Interviewer: What is the starting design, and how does it sit?

Designer: It is a 63-residue minibinder against cyclic pyranopterin monophosphate synthase MoaC, from the Bacteroidota/Chlorobiota group. Every structure and outcome here is a computed prediction, with no assay behind it.

Interviewer: Here is the target: MSQIIKEDFQKKSHKPGDERLEAGSGRTALAFGKIEMQPATIGKILNGEIKKGNVLEAARITAMMGAKSTSSLFPHCYPTALTDIQLDIEPLEEQACINIQAYTRAGGPVGVEMEALTAVTLACLTIYDMCKSTDKQIRITDVHLVSKTGGQGGGYRTN

And the starting binder: MIDKLLKLLFETDDQELMKTTKELAYYYVLPGNKKPSPKTVKRFKKAYKKYKENNPDIDIDID

Computed backbone of the complex, before any changes:
């Protein structure tokens, strides 16, 4: 049975009377990434047997840092105050992969797709780094934007 | 503890607190015998105290 690790963080500064911010004035994005590795390596991750430490917890830290640091990494990204981030890490031992998704939300006006993509990418890199001495066949694949909403162009999705 | 550090990391835009919170959080994912340096702990506590004074409605409790 695969195990899903999900984190949901929301800022509590939402005030009464700000329903317009919740009613679709905001921007959302969903990004996906996959990290392929041997089933035995995934088993070691789940059993806490990776020498460098708790792999999935480290990935949570790095994904959060990535989402919050995006504007400092990319010259055309503006500082964005995220109001919501959800990170899903789904180890799939029988499928020899770990699926990672990141959901981001902000009030606007700037889109939040780069924050989601950065979170997924850095989570994948963290897992790679902590497991590379155990598994020489790790590949990070399929990093893409699944969907975004809001803005003047409206939403879209990709595969 | 690590959930509290992650929540703090999400909530703050203070650069020193973000940096020290991240450093402290990574020590909690290391194999059992590692402890954060006294310098990292001191920097975190200073930044956290200042942040808490400026954000009295924060619901995160870190000693």
């Amino acid at each position: 049975m695969s195990q899903i690790i999900k984190e949901d963080f929301q800022k509590k500064s939402h005030k009464p009377g700000d329903e317009r911010l919740e009613a679709g004035s905001g921007r959302t994005a969903l990004a996906f990434g996959k990290i392929e590795m041997q089933p035995a390596t995934i088993g070691k991750i789940l059993n806490g047997e990776i020498k460098k430490g708790n792999v999935l917890e480290a990935a949570r830290i790095t994904a959060m840092m990535g989402a919050k640091s995006t504007s400092s990494l990319f010259p055309h990204c503006y500082p964005t105050a995220l109001t919501d981030i959800q990170l899903d890490i789904e180890p799939l031992e029988e499928q020899a992969c770990i699926n990672i998704q990141a959901y981001t939300r902000a009030g606007g006006p700037v889109g939040v797709e780069m924050e989601a993509l950065t979170a997924v990418t850095l989570a994948c890199l963290t897992i790679y780094d902590m497991c590379k001495s155990t598994d020489k066949q790790i590949r990070i694949t399929d990093v893409h934007l699944v969907s975004k909403t809001g803005g003047q162009g409206g939403g879209y999705r990709t595969n | 503890m690590i959930d509290k550090l992650l929540k703090l990391l999400f909530e703050t835009d203070d650069q020193e607190l973000m940096k020290t919170t991240k450093e402290l959080a990574y020590y909690y994912v290391l194999p059992g015998n590692k402890k954060p340096s006294p310098k990292t702990v001191k920097r975190f506590k200073k930044a956290y105290k200042k942040y808490k004074e400026n954000n009295p409605d924060i619901d995160i409790d870190i000693d």

Designer: The binder's first two helices lie against a target helix bearing Ile61, Met64, Met65 and Lys68. Its Phe10 reaches between that helix and neighbouring strands. Each mutant is compared with the reference, the best design so far.

Interviewer: What about L6S, F10Y and Y26A together?

Designer: On the target, Leu6 touches Phe9, Arg60 and Ile61; Phe10 nestles among residues including Phe9, Met64 and Ile85; and Tyr26 meets Ile61 and hydrogen-bonds to Thr62. The mutant ranks far worse, with no reliable placement. Lost hydrophobic surface may contribute, but the changes cannot be separated.

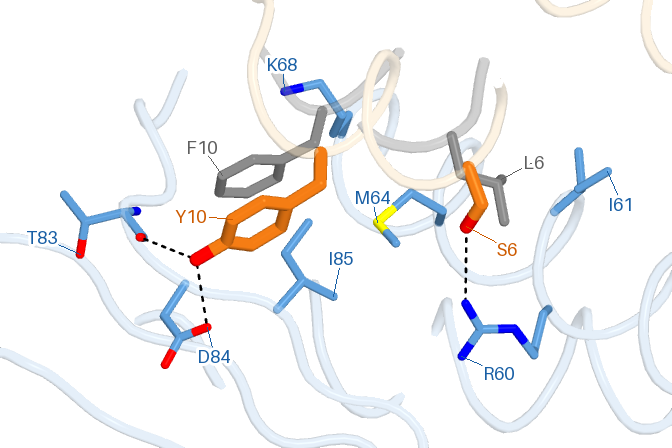
F10Y and L6S near target Ile61, Met64 and Ile85, with old side chains gray, new ones orange and target residues blue. In every panel, a dashed line is a polar contact in that particular model; the text goes by what most predictions agree on, which may be fewer bonds.

Interviewer: And V29Q?

Designer: Val29 rests on target Glu57 and Ala58, with a backbone hydrogen bond to target Asn54. The ranking is about the same. Glutamine adds a bond to that asparagine's backbone but leaves Glu57, perhaps an even trade.

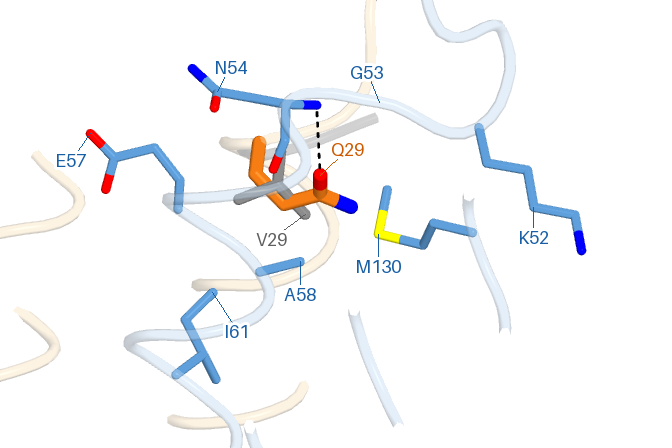
V29Q beside target Asn54, Glu57 and Ala58.

Interviewer: How about K19Q, N54E and D57E in the binder?

Designer: None of those residues holds a lasting contact. The mutant is a better predicted binder and becomes the reference. The replacements make no stable contact either, although binder Val29 now reaches target Ile61. The contacts leave the gain largely unexplained, and no single change can take credit.

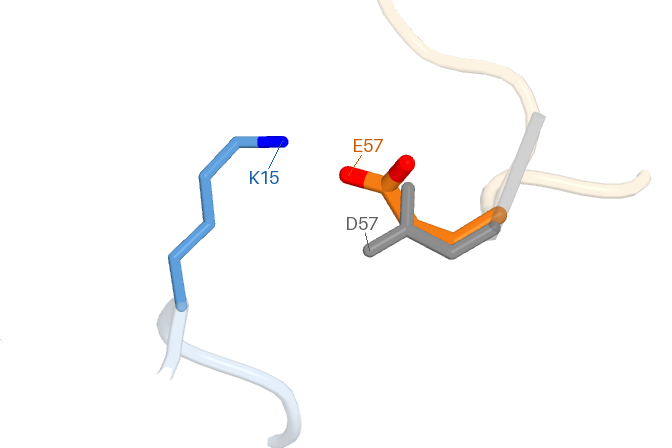
D57E near target Lys15.

Interviewer: What does K22Y do?

Designer: Lys22 lies against target Met65. The change is predicted to boost binding and is kept. Tyrosine covers target Ile61 as well, while binder Tyr26 loses its bond to target Thr62. A ring probably suits this hydrophobic patch better than a charged chain.

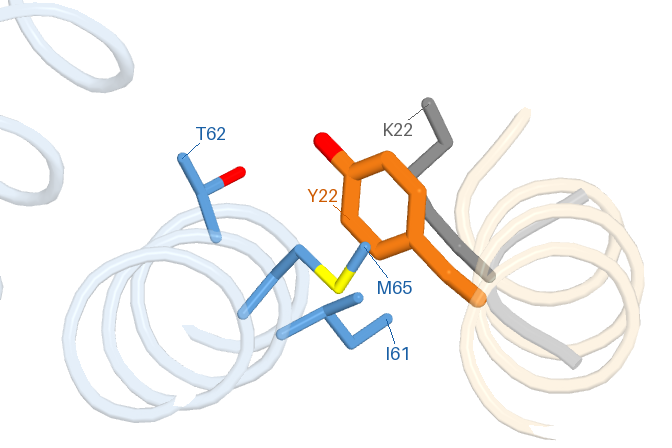
K22Y with target Ile61, Thr62 and Met65.

Interviewer: And L6K?

Designer: Leu6 now touches target Phe9, Arg60, Ile61 and Met64. Predicted affinity is higher, so this becomes the reference. Lysine keeps Phe9 and Ile61 and forms salt bridges with target Glu7 and Glu57. Its carbon chain seems to stand in for leucine while its tip reaches the acids. Binder Tyr22 also gains a hydrogen bond to target Thr62.

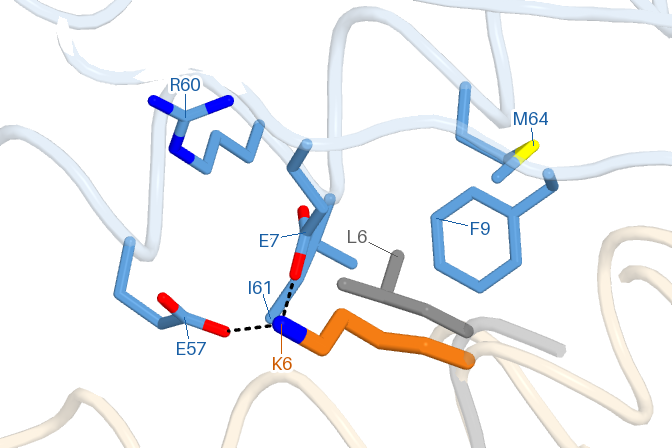
L6K among target Glu7, Phe9, Glu57 and Ile61.

Interviewer: What about F10Y alone?

Designer: Phe10 fills a pocket lined by target residues 9 to 11, Met64 and residues 83 to 85. By the model, the mutant is far less likely to bind. Tyrosine hydrogen-bonds to the backbone of target Phe9, Gln10, Lys11 and Thr83, but no longer packs against Thr83 or Asp84. Those bonds may not repay the cost of fitting and burying a hydroxyl.

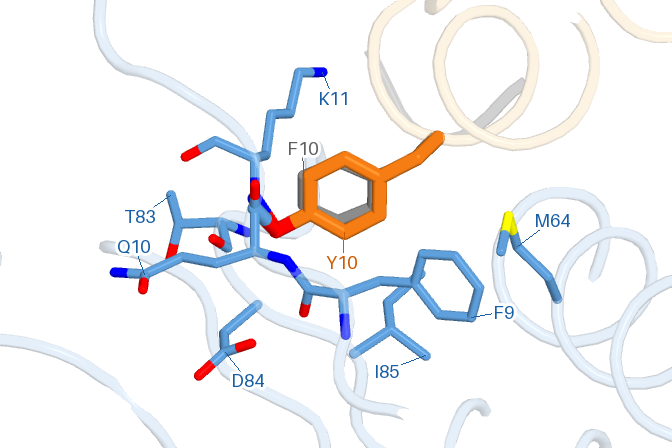
F10Y with target Phe9, Lys11, Met64, Thr83 and Ile85.

Interviewer: Take K6R, A25Y and L30Y.

Designer: Lys6 bridges the target's Glu7 and Glu57, Ala25 sits on its Ile61, and Leu30 grazes its Lys52. The combination ranks far worse. Arg6 keeps the salt bridges but leaves Ile61, Tyr25 bonds to Glu57, and Tyr30 meets Lys52 and Met130. Other contacts along the binder's second helix disappear, so the added bulk may displace it.

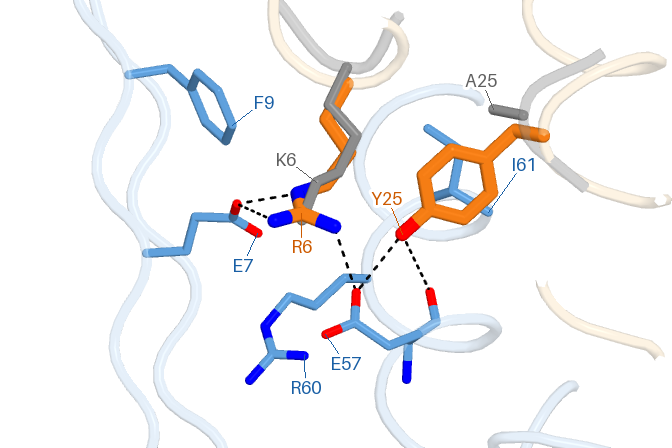
K6R and A25Y near target Glu7, Glu57 and Ile61.

Interviewer: And L9F, F10E and D13W?

Designer: Leu9 touches target Met64, Phe10 occupies its pocket, and Asp13 pairs with target Lys68. This is a much poorer predicted binder, with no dependable pose. Putting a charge in the pocket and losing the salt bridge are both plausible causes.

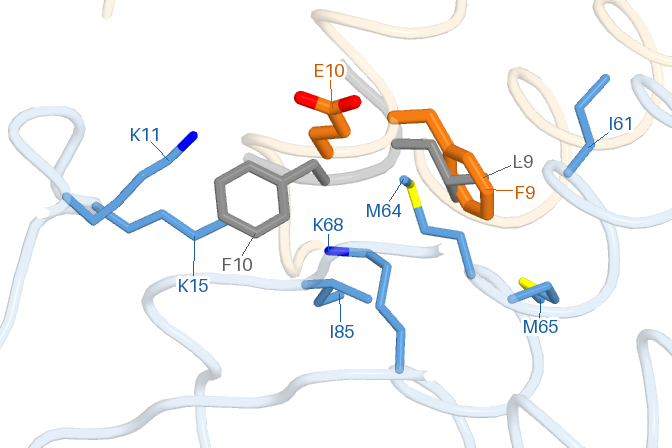
F10E and L9F near target Met64, Lys68 and Ile85.

Interviewer: What happens with M18P?

Designer: Met18 leans on target Met65 and Lys68. Predicted affinity is far lower, and the binder's position becomes uncertain. Proline lacks a backbone hydrogen to donate, so it probably distorts the second helix, besides removing methionine's reach.

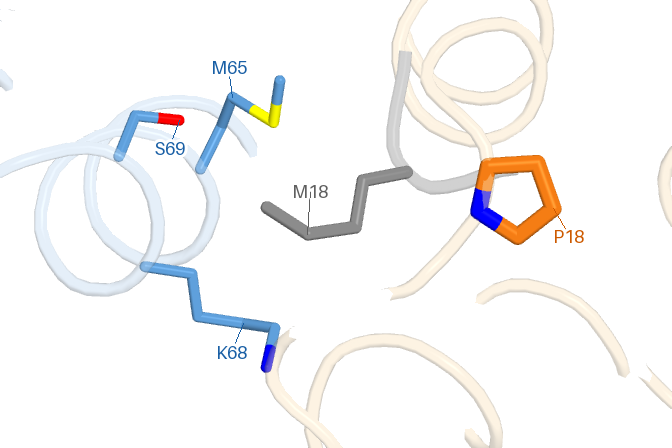
M18P laid onto the earlier design's pose, beside target Met65, Lys68 and Ser69.

Interviewer: And L30A?

Designer: Leu30, in a loop, only brushes target Lys52. The mutant ranks better and is carried forward. Ala30 touches target Met130, binder Tyr26 reaches target Thr126, and binder Gly32 forms a backbone hydrogen bond with Lys52. The smaller side chain apparently lets the loop settle closer.

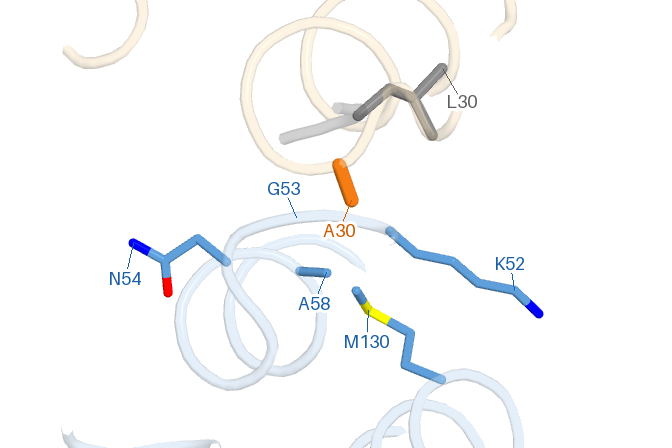
L30A near target Lys52, Gly53 and Met130.

Interviewer: What about K6L, F10Y and Y26M?

Designer: Lys6 holds its salt bridges, Phe10 its pocket, and Tyr26 lies on target Ala58 and Thr126. Together, the changes are predicted to diminish binding greatly. Leu6 loses the bridges, Tyr10 again bonds to the target's backbone, and Met26 meets target Ile61 instead. F10Y could account for much of this, given its result alone, but the others may contribute.

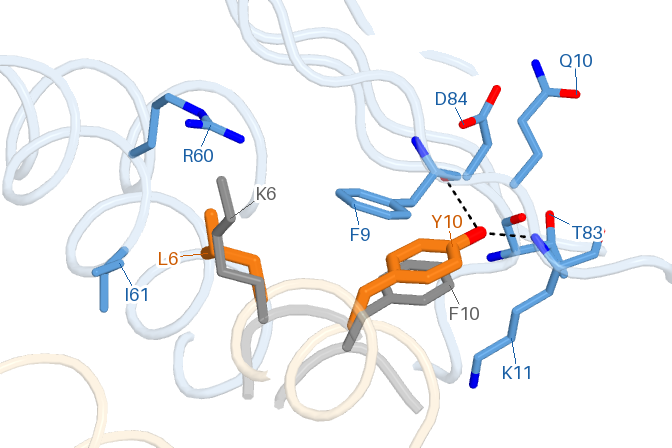
F10Y and K6L near target Phe9, Arg60, Ile61 and Thr83.

Interviewer: How does K6N fare?

Designer: Lys6 spans target Phe9 and Ile61 and pairs with target Glu7 and Glu57. The mutant ranks worse. Asparagine only skims target Ile61 and Met64, and binder Phe10 loses touch with target Phe9. A short, neutral side chain presumably supplies neither the packing nor the charge.

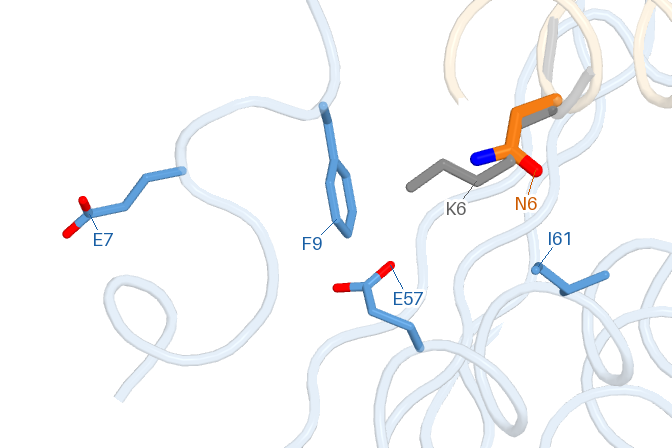
K6N with target Glu7, Phe9, Glu57 and Ile61.

Interviewer: And T12Y?

Designer: Thr12 makes a backbone hydrogen bond to target Lys68. Predicted affinity is essentially unchanged, so the reference stays. Tyrosine keeps that bond, which needs no particular side chain. A salt bridge appears between binder Glu57 and target Lys12, without evident benefit.

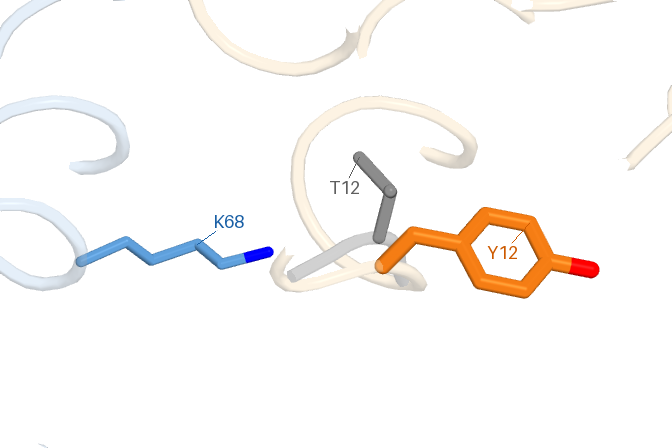
T12Y beside target Lys68.

Interviewer: What about E11Q?

Designer: Glu11 has a backbone hydrogen bond to target Lys11. The mutant is about as likely to bind, by the model. Glutamine only grazes target Gln10 and Lys11, suggesting that the bond and the charge matter little.

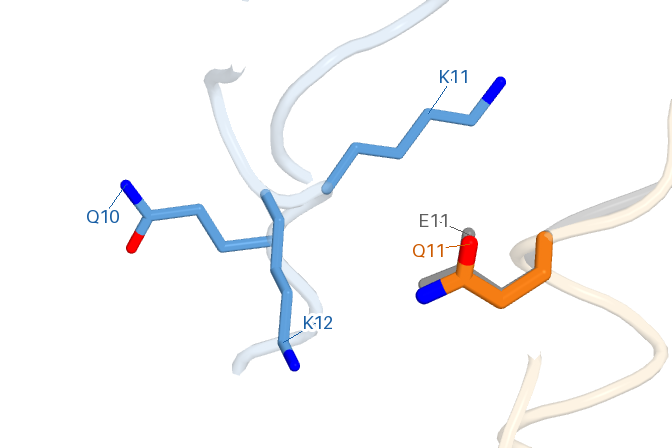
E11Q near target Gln10, Lys11 and Lys12.

Interviewer: And E57W in the binder?

Designer: That loop glutamate has no persistent partner. The ranking hardly moves, and the change is not kept. Tryptophan rests on target His14 and Lys15, but contact at this fringe seems to add little.

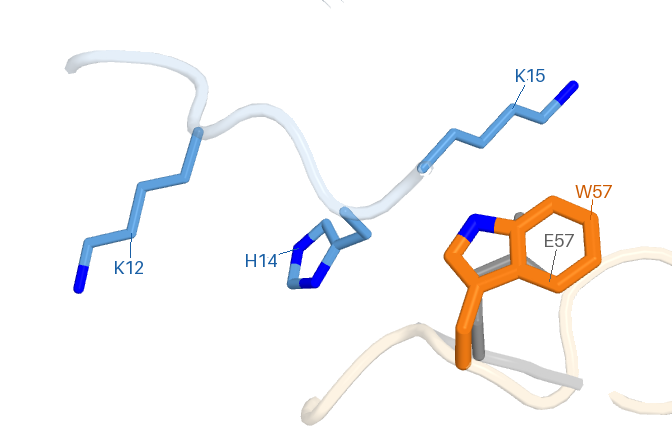
E57W with target Lys12, His14 and Lys15.

Interviewer: What does Q15L do?

Designer: Gln15 just reaches target Ser72. Predicted binding stays about level. Leucine makes no lasting contact, so its hydrophobic surface probably has nothing to cover.

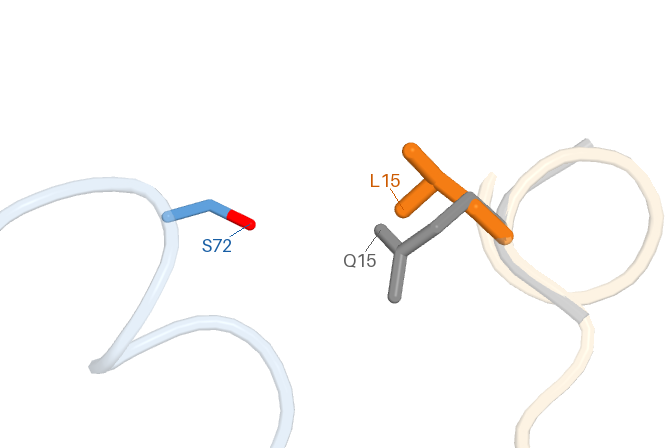
Q15L near target Ser72.

Interviewer: How about E11L, Y22F and A30E?

Designer: Glu11 bonds to target Lys11, Tyr22 covers target Ile61, Thr62 and Met65 while bonding to Thr62, and Ala30 touches target Met130. The mutant is a poorer predicted binder. Leu11 lies against Lys11, Phe22 keeps the packing without the hydrogen bond, and Glu30 leaves Met130. Binder Gly32 also loses its bond to target Lys52. The missing hydroxyl or the shifted loop could be responsible.

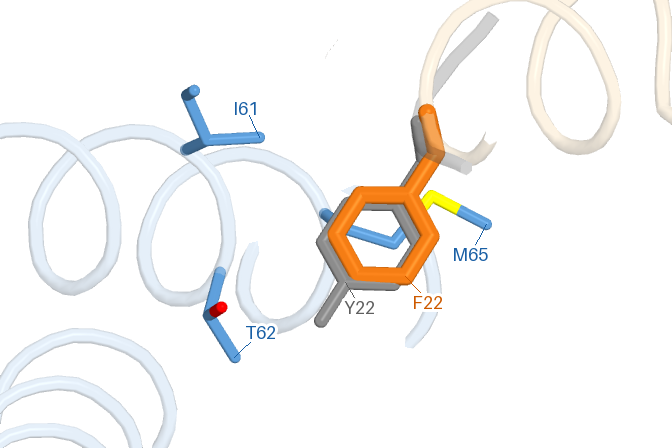
Y22F with target Ile61, Thr62 and Met65.

Interviewer: And L9F, Y22R and E57A?

Designer: Leu9 touches target Met64, Tyr22 covers the patch around target Thr62, and binder Glu57 has no regular contact. The mutant ranks far worse. Phe9 spreads over target Met64, Met65 and Lys68, Arg22 keeps only Met65, and Ala57 stays unengaged. Binder Met18 and Tyr26 lose contacts too. Losing the ring at 22 or crowding at 9 may unseat the second helix.

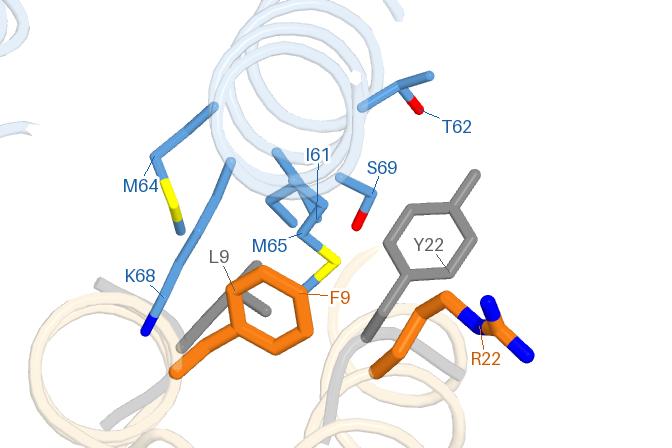
L9F and Y22R near target Ile61, Met64, Met65 and Lys68.

Interviewer: Which design is best overall?

Designer: The one carrying L6K, K19Q, K22Y, L30A, N54E and D57E. It ranks far better than the start, and its interface is confidently predicted.

Its sequence is: MIDKLKKLLFETDDQELMQTTYELAYYYVAPGNKKPSPKTVKRFKKAYKKYKEENPEIDIDID

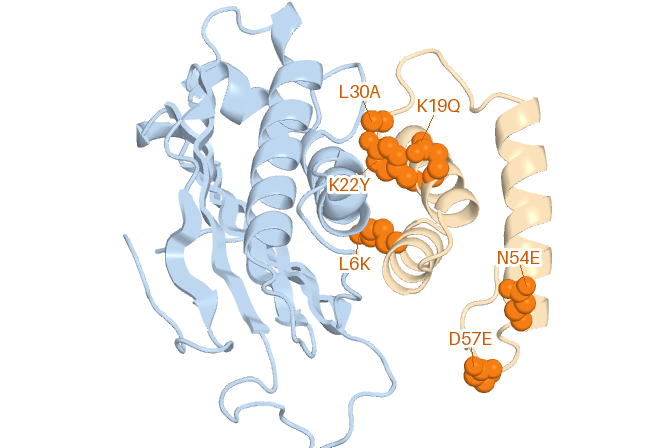
The final complex, with the target pale blue, the binder pale orange and side chains that differ from the start as orange spheres.

Interviewer: So what does this target want from a binder?

Designer: The predictions favor hydrophobic cover over the target's Ile61, Met64 and Met65, edged by polar contacts. Binder position 10 wants phenylalanine in the pocket by target Phe9 and Ile85. Position 6 favors lysine, which packs while reaching target Glu7 and Glu57. Position 22 favors tyrosine across target Ile61, Thr62 and Met65, and position 30 a small residue that lets the loop approach target Lys52 and Met130. The best design also keeps Leu9, Met18, Ala25 and Tyr26 against the target, and Asp13 paired with target Lys68.

The predictions argue against a hydroxyl at 10, proline at 18 and a short polar residue at 6. A charge at 10 and extra bulk at 9 or 25 are suspect, though seen only in combinations. The single changes at binder positions 11, 12, 15, 29 and 57 make little predicted difference, so an added contact does not by itself mean a better design.